# Nanobody design against a heme-binding protein

The site on this heme-binding protein posed a problem of mixed chemistry. Methionine, valine, leucine and proline side chains lay alongside glutamates and exposed backbone, so a binder had to cover nonpolar surface while accommodating charged and polar groups. The binder was a 120-residue nanobody (VHH), numbered sequentially along the chain, as was the target, without an antibody numbering scheme. Every structure and outcome described here was computed, and none was measured.

Target sequence: MKLNLKTALKMIEAAEAKAEEIEVPMVITVLDGGGNLIAQHRMDDAIFASVDISLNKAYTSVSTKMPSHVIGEASQVDQPLFGINTTNNGRLVIFGGGFPVNDNKGNVIGAIGVSGGEVEDDMSCAEAGLEVLE

Starting nanobody: QVQLVESGGGLVQAGGSLRLSCAASGSTGKILIMGWYRQAPGKQREVVATSLNPDMTMYADSVKGRFTISRDNDKNTVDLQMNNLKPEDTADYYCRAWVEVTLRKPDKYWGQGTQVTVSS

The two are predicted to dock like this:
């Protein structure tokens, strides 16, 4: 199963709805299973640094096959992935807001990344996008 | 609840090889990270090798080129092939797993360890 544009746009719309509910403008990025951009929306007034950050949150999740907050925890001092953020030309993000997208068999077929507010808000918007696939 | 069981430890002469295996059993959610740690007498436990997924592995500098971690997601096992063993590799070796039960926080588990002794 592959993640397509129609589905990616539905995920982004759900994440935007959550962002509007909590009143935090976001940048939302969806990548396919190869890490290629499918779609990105920047909500009005979202911090422009979040364009790159949301993309790299999604990149982190599709490439490592786990949420970026797990990478963050595992990359702390004395943790097994310390230093991982210096690899891949610095693209690996070590804080939350990125999640893999799985098909119904559990295969990672892409990722969503959200940036614009506090990490907990970014994660809530990303989770809203994931719920589209339920 | 996840249980990790290590096997394959023992006594080997310097320059020899051993293969350690770790099997995860019980109520396993999605296993995110599996890896091997070791603790030599009088030293702190240290990371040896880590598998984020079959395609992405990390090694301590002291074991690069000699040790190979491999992971079988169907069997929920992680193995450590240890070649060209040295006396300084003598330690208790522990399996560790990070398991996703919810999206927010992984649970982490240790095995009970297996002893590796490398004689001169």
């Amino acid at each position: 199963m592959k993640l397509n544009l129609k589905t990616a746009l539905k995920m982004i719309e759900a994440a935007e709805a959550k962002a509007e509910e909590i009143e935090v403008p976001m940048v939302i990025t969806v990548l396919d299973g190869g890490g290629n951009l499918i779609a990105q929306h920047r909500m009005d007034d979202a911090i422009f640094a979040s364009v790159d950050i949301s993309l790299n949150k999604a990149y982190t999740s599709v490439s490592t096959k786990m949420p970026s907050h797990v990478i963050g925890e595992a990359s702390q001092v004395d943790q097994p992935l310390f230093g991982i953020n210096t690899t891949n030309n610095g693209r690996l993000v070590i804080f939350g807001g990125g999640f893999p997208v799985n098909d119904n068999k559990g295969n990672v077929i892409g990722a969503i990344g959200v940036s614009g507010g506090e990490v907990e808000d970014d994660m809530s918007c990303a989770e809203a996008g994931l719920e589209v696939l339920e | 609840q996840v249980q990790l069981v290590e096997s394959g430890g023992g006594l080997v002469q310097a320059g020899g090889s051993l293969r350690l295996s770790c099997a995860a059993s019980g109520s396993t959610g999605k296993i995110l990270i599996m890896g091997w740690y070791r603790q030599a007498p009088g030293k702190q436990r240290e990371v040896v090798a880590t598998s984020l997924n079959p395609d992405m592995t990390m090694y301590a500098d002291s074991v690069k080129g000699r040790f190979t971690i491999s992971r079988d997601n169907d069997k929920n096992t992680v193995d450590l092939q240890m070649n060209n063993l040295k006396p300084e590799d003598t330690a208790d070796y522990y399996c560790r797993a990070w398991v996703e039960v919810t999206l927010r926080k992984p649970d982490k588990y240790w095995g009970q360890g297996t002893q590796v002794t490398v004689s001169s």

In the starting model, CDR1 lay against target Met66 and Val70, and CDR2 against Thr64, Pro80 and Leu81. CDR3 stretched from the target helix bearing Val70 and Glu73 to the one bearing Glu120 and Glu127. Each design was made from the running best and compared with it. All mutations were in the binder.

## 1. Thr102→Asn

Thr102, in CDR3, had no persistent contact with the target. With asparagine there, the design ranked about the same, and the starting nanobody remained the running best. Asn102 found no partner either, which probably explains why swapping small polar residues mattered little. Elsewhere, binder Leu103 reached target Glu127, while binder Asn53 lost its hydrogen bond to the backbone of target Thr64.

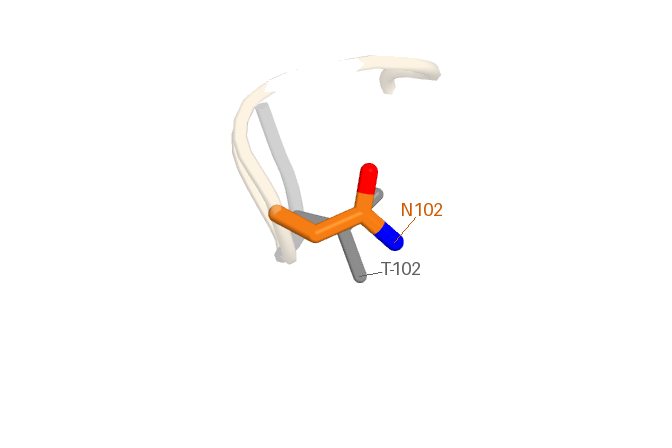
Thr102→Asn, with the old side chain in gray and the new one in orange; target residues, blue in these close-ups, are too distant to appear here. Here and below, any dashes link polar atoms that lie close in one sampled model; the discussion ignores those that don't recur across predictions.

## 2. Pro106→Val

Pro106 of CDR3 rested on target Val70. The valine design ranked better and became the running best. Val106 kept that nonpolar contact, although binder Arg104 lost a backbone hydrogen bond to target His69. The contacts did not explain the gain; removing proline's backbone constraint may have let the loop settle more comfortably.

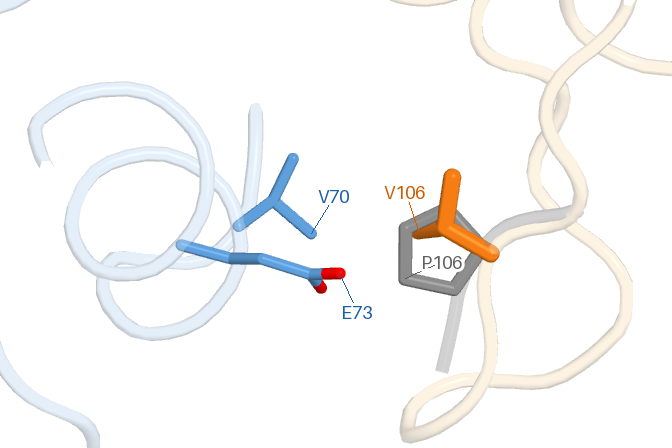
Pro106→Val beside target Val70 and Glu73.

## 3. Leu32→Ile

In CDR1, Leu32 lay against target Met66 and Val70. Its isomer ranked far worse and was dropped. Ile32 touched the same residues, while binder Met56 left target Thr64 and binder Leu103 reached target Leu130. These shifts hardly accounted for so large a fall, but isoleucine branches next to the backbone, which may have suited this loop poorly.

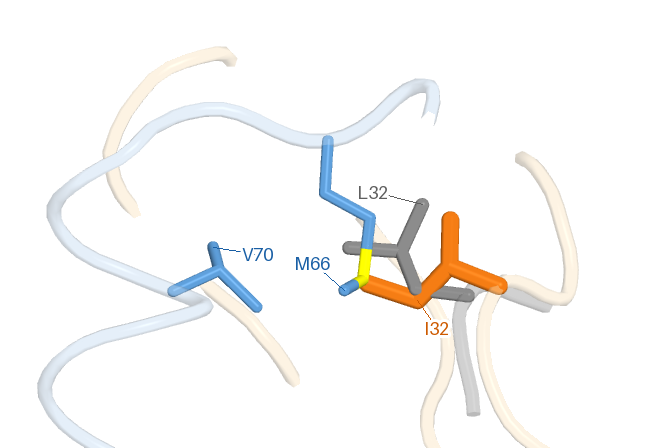
Leu32→Ile with target Met66 and Val70.

## 4. Leu32→Tyr

The same leucine, on target Met66 and Val70, was replaced with an aromatic residue. The ranking was essentially unchanged, and the running best kept leucine. Tyr32 extended the contact to target Pro67. Binder Arg104 regained its bond to target His69, and binder Leu103 traded target Phe99 for Glu127. Position 32 apparently had room for a ring, so bulk was unlikely to have been isoleucine's problem.

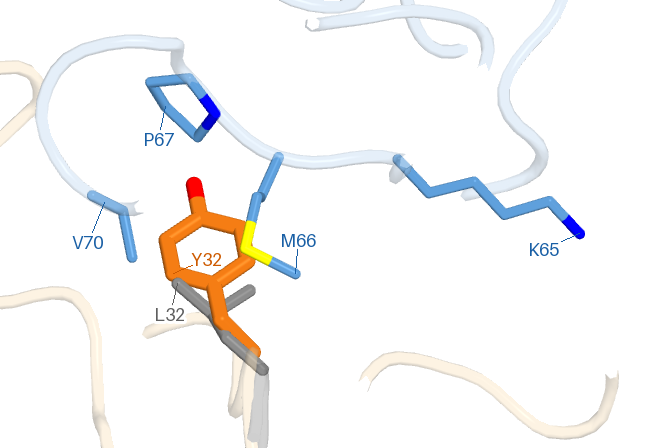
Leu32→Tyr near target Lys65, Met66, Pro67 and Val70.

## 5. Leu52→Trp

In the running best, Leu52 of CDR2 sat among target Thr64, Met66 and Leu81. Tryptophan ranked worse and was not kept. It retained those partners and added target Ile84, but binder Met56 lost touch with target Thr64. The large indole may have reached farther at the cost of displacing the rest of CDR2.

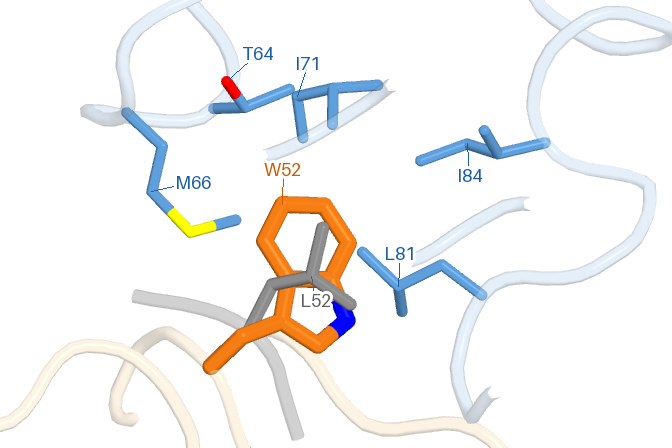
Leu52→Trp among target Thr64, Met66, Ile71, Leu81 and Ile84.

## 6. Arg104→Tyr

Arg104 of CDR3 formed salt bridges with target Glu120 and Glu127, hydrogen-bonded to Ser124 and lay along Met123. The design ranked worse, so arginine stayed. Tyr104 still touched Met123 and hydrogen-bonded to Glu127 and, through its backbone, to His69, but the salt bridges were gone. CDR1 and CDR2 also shed contacts with target Met66 and Thr64. A neutral ring was probably a poor substitute for a positive charge between glutamates.

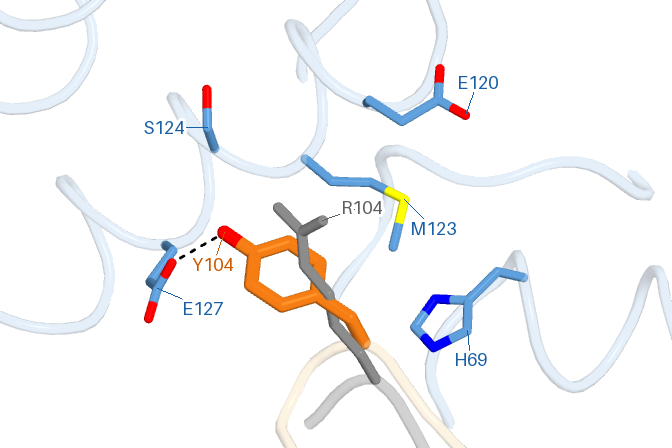
Arg104→Tyr with target His69, Glu120, Met123, Ser124 and Glu127.

## 7. Asn53→Tyr

Asn53, in CDR2, only grazed target Thr64 and Lys65 in the running best. Tyrosine gave a design that ranked worse and was set aside. The ring leaned on Lys65, while binder Leu52 came away from Thr64. Asparagine had bonded to the target backbone here in the starting model, so a small polar group may have fitted this edge better.

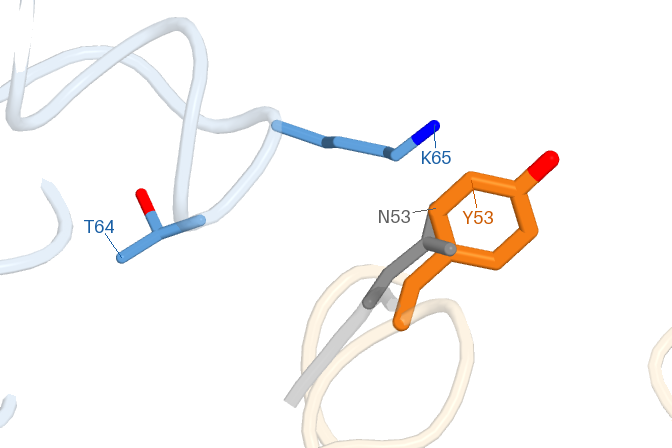
Asn53→Tyr beside target Thr64 and Lys65.

## 8. Leu32→Tyr + Leu52→Ile

Leu32 touched target Met66 and Val70, and Leu52 touched Thr64, Met66 and Leu81. Together the mutations ranked better, and both entered the running best. Tyr32 again added target Pro67, while Ile52 touched only Leu81. Binder Asp55 gained a salt bridge with target Lys65, though binder Arg104 lost its bridge to Glu120 and binder Met58 left Leu81. Since Tyr32 alone had made no difference, the gain probably came from Ile52, by itself or in concert with the tyrosine.

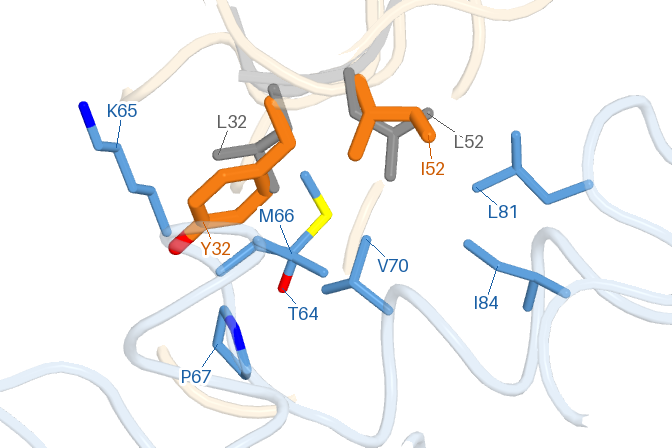
Leu32→Tyr + Leu52→Ile with target Thr64, Lys65, Met66, Pro67, Val70, Leu81 and Ile84.

## 9. Ile52→Val + Asn53→Tyr + Met56→Ser + Leu103→Tyr

In CDR2, Ile52 touched target Leu81, Asn53 hydrogen-bonded to the backbone of Ser63 and Thr64, and Met56 lay on Thr64. In CDR3, Leu103 touched target Glu127 and made a backbone hydrogen bond to His69. The combination ranked far worse and was discarded.

Val52 and Tyr53 merely brushed the target, Ser56 made no lasting contact, and the salt bridge from binder Asp55 disappeared. Tyr103 added target Phe99, Leu130 and a hydrogen bond to Glu134. The loosened CDR2 was a plausible cause, but no single mutation could be blamed.

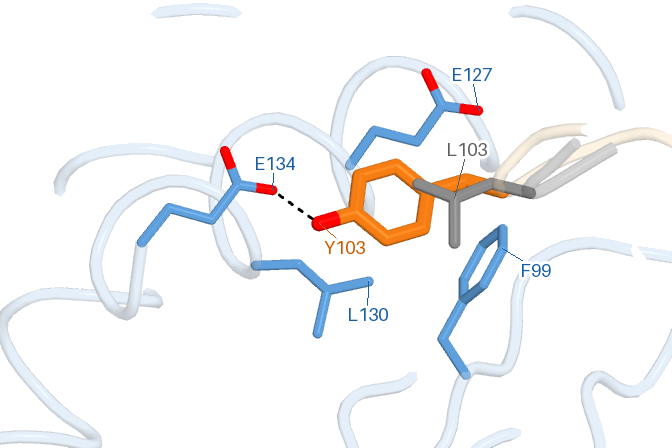
Leu103→Tyr with target Phe99, Glu127, Leu130 and Glu134.

## 10. Met56→Ile + Leu103→Phe

Met56 again started on target Thr64, and Leu103 on Glu127 with its backbone bonded to His69. This pair ranked far worse, leaving the running best unchanged. Ile56 lost hold of the target. Phe103 added Phe99 and Leu130 but gave up the His69 bond, and binder Trp98 slipped off target Glu73 and Gln79. As in design 9, the loss of methionine coincided with a ring at position 103, so either could have been responsible.

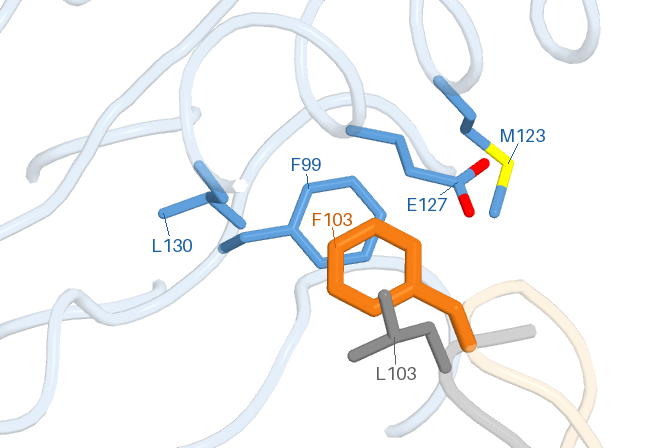
Leu103→Phe with target Phe99, Met123, Glu127 and Leu130.

## 11. Thr28→Ile + Ile33→Leu + Thr102→Asn + Val106→Tyr

Thr28 of CDR1 and Thr102 had no regular partners, whereas Ile33 of CDR1 touched target Met66 and Val106 touched Val70. The design ranked better, and all its mutations were carried forward.

Ile28 and Asn102 stayed clear of the target. Leu33 spanned target Met66 and Leu81, and Tyr106 kept Val70 while lying against Glu73 and hydrogen-bonding to it. Binder Lys30 gained a bond to the backbone of target Lys65, although Asn53 lost its bond to Thr64 and Asp55 its salt bridge. Leu33 and Tyr106 were the likeliest contributors, but neither was tested alone.

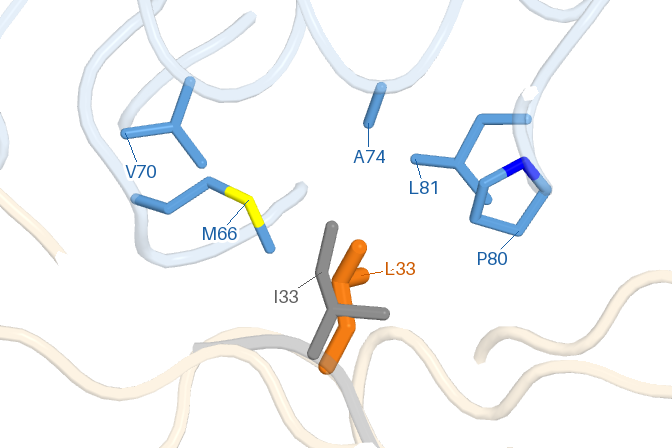
Ile33→Leu among target Met66, Val70, Ala74, Pro80 and Leu81.

## 12. Met58→Trp

Met58 of CDR2 nestled against target Leu81 and Ile84. With tryptophan the design ranked far worse, and methionine was retained. Trp58 made no consistent target contact, and a backbone hydrogen bond gained between binder Leu103 and target His69 did not compensate. The rigid indole probably could not fit where the slender, flexible methionine had.

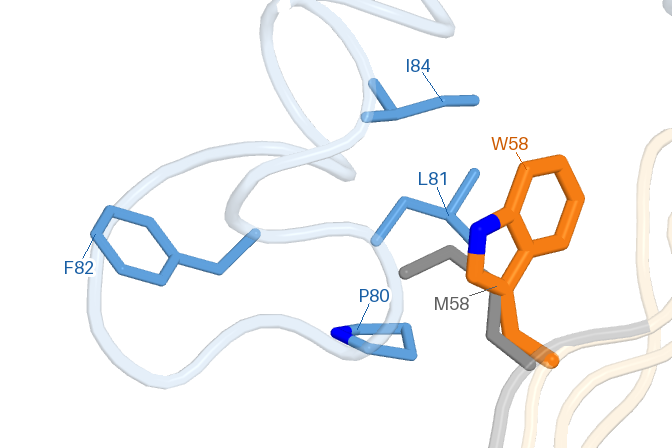
Met58→Trp near target Pro80, Leu81, Phe82 and Ile84.

## 13. Arg104→Asn

In the running best, Arg104 bridged target Glu120 and Glu127 and contacted His69, Met123 and Ser124. The asparagine design ranked far worse and was rejected. Asn104 hydrogen-bonded to His69 and Glu127 and touched Phe99, but lost Met123, Ser124 and the salt bridges. Tyrosine had removed the charge while keeping Met123, so the steeper fall here suggested that reach mattered as well.

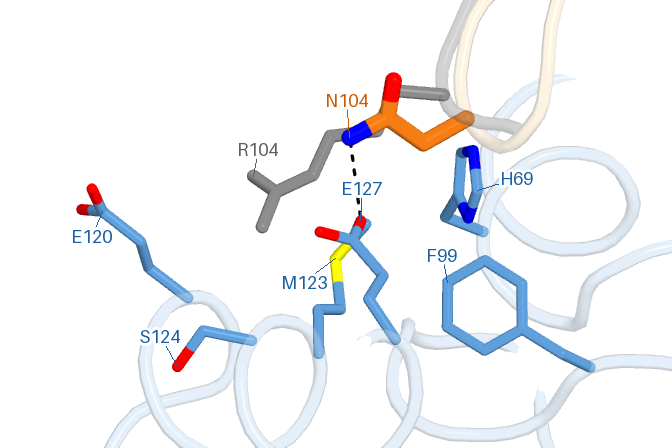
Arg104→Asn with target His69, Phe99, Glu120, Met123, Ser124 and Glu127.

## 14. Thr57→Ser

Thr57, in CDR2, had no stable contact with the target. Removing its methyl group produced a design that ranked better and took over as the running best. Ser57 also stayed off the target, but binder Asn53 recovered its hydrogen bond to the backbone of target Thr64. The effect was presumably indirect, perhaps a small adjustment of the loop.

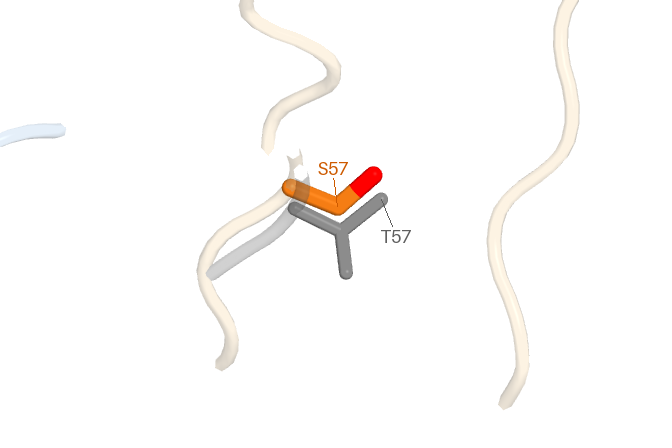
Thr57→Ser, with no target residue near enough to be drawn.

## 15. Trp98→Arg

Trp98 of CDR3 covered target Val70, Glu73 and Ala74. Arginine ranked far worse and was not adopted. The prediction gave no reliable placement of this nanobody on the target, so new contacts could not be assigned. The broad indole was probably an anchor that a flexible, charged side chain could not replace, even with Glu73 nearby.

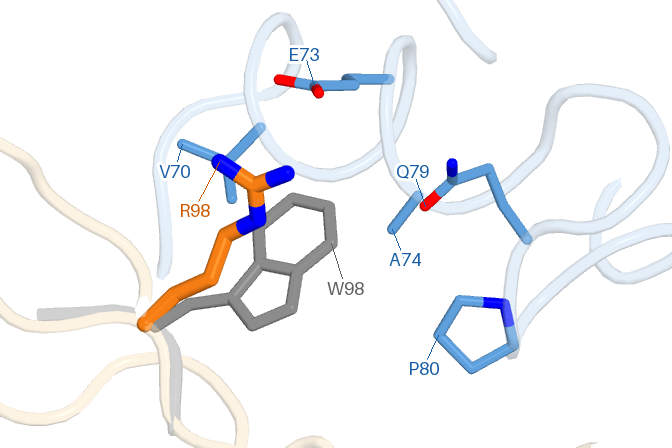
Trp98→Arg, overlaid on the earlier design's pose, with target Val70, Glu73, Ala74, Gln79 and Pro80.

## 16. Thr50→Asp

Thr50 of CDR2 sat against target Pro80 and Leu81. The design ranked worse, and threonine remained. Asp50 kept only Pro80, while binder Asn53 and Met56 both let go of target Thr64. A carboxylate is costly to bury against nonpolar residues, and this one may have pushed CDR2 away.

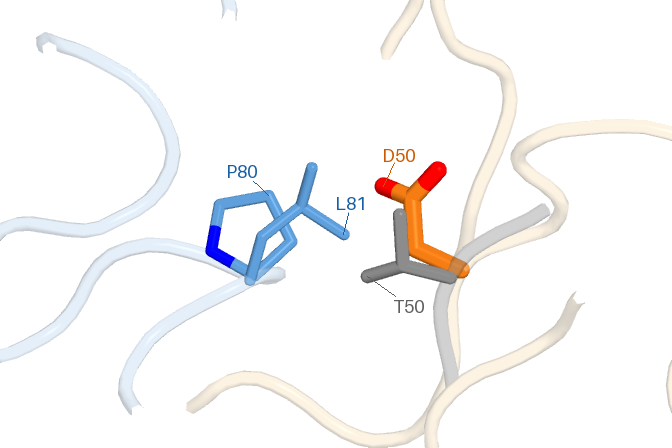
Thr50→Asp beside target Pro80 and Leu81.

## 17. Lys105→Gly + Tyr106→Pro

Lys105 of CDR3 had no settled partner, while Tyr106 lay on target Val70 and Glu73 and hydrogen-bonded to the latter. The pair ranked far worse and was not carried forward. Gly105 only skimmed target His69, Pro106 kept Val70 alone, and binder Met56 left target Thr64. Losing the Glu73 contacts probably hurt, and proline had already trailed valine in design 2, but glycine's added flexibility may also have contributed.

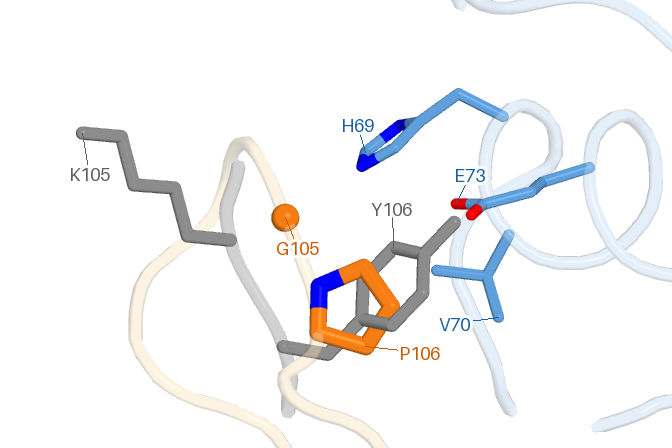
Lys105→Gly + Tyr106→Pro with target His69, Val70 and Glu73.

## The best design

Design 14 was the best overall. It ranked far better than the starting nanobody and had a confidently predicted interface. Relative to the start, it carried Thr28→Ile + Leu32→Tyr + Ile33→Leu + Leu52→Ile + Thr57→Ser + Thr102→Asn + Pro106→Tyr.

Its sequence: QVQLVESGGGLVQAGGSLRLSCAASGSIGKIYLMGWYRQAPGKQREVVATSINPDMSMYADSVKGRFTISRDNDKNTVDLQMNNLKPEDTADYYCRAWVEVNLRKYDKYWGQGTQVTVSS

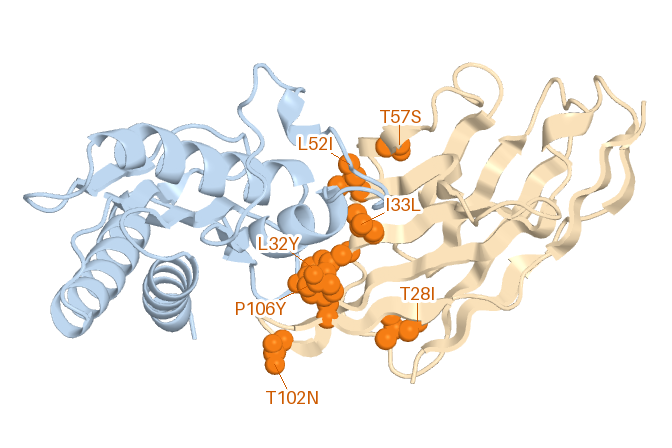
The whole final complex, with the target in pale blue, the binder in pale orange and side chains that differ from the start as orange spheres.

## What this target wants from a binder

In CDR3, the predictions favored a broad aromatic, Trp98, over target Val70, Glu73 and Ala74, and a long cation, Arg104, between target Glu120 and Glu127. Target Glu73 also took a salt bridge from binder Lys108 and a hydrogen bond from Tyr106, though tyrosine's benefit was seen only in combination.

Around target Pro80, Leu81 and Ile84, they favored uncharged side chains of moderate size: binder Thr50, Ile52 and Met58, with Leu33 bridging to target Met66. Leucine or tyrosine at binder position 32 suited target Met66 and Val70. At the edge formed by target Ser63 and Thr64, the preferred arrangement had the small polar Asn53 bonding to the backbone, with Met56 alongside.

The predictions disfavored isoleucine at binder position 32, aspartate at 50, tryptophan at 52 or 58, tyrosine at 53, arginine at 98, neutral residues at 104 and proline at 106. Replacing Met56 while putting a ring at 103 also fared badly. Extra contacts alone did not secure a better ranking, whereas modest changes that preserved the anchors sometimes did.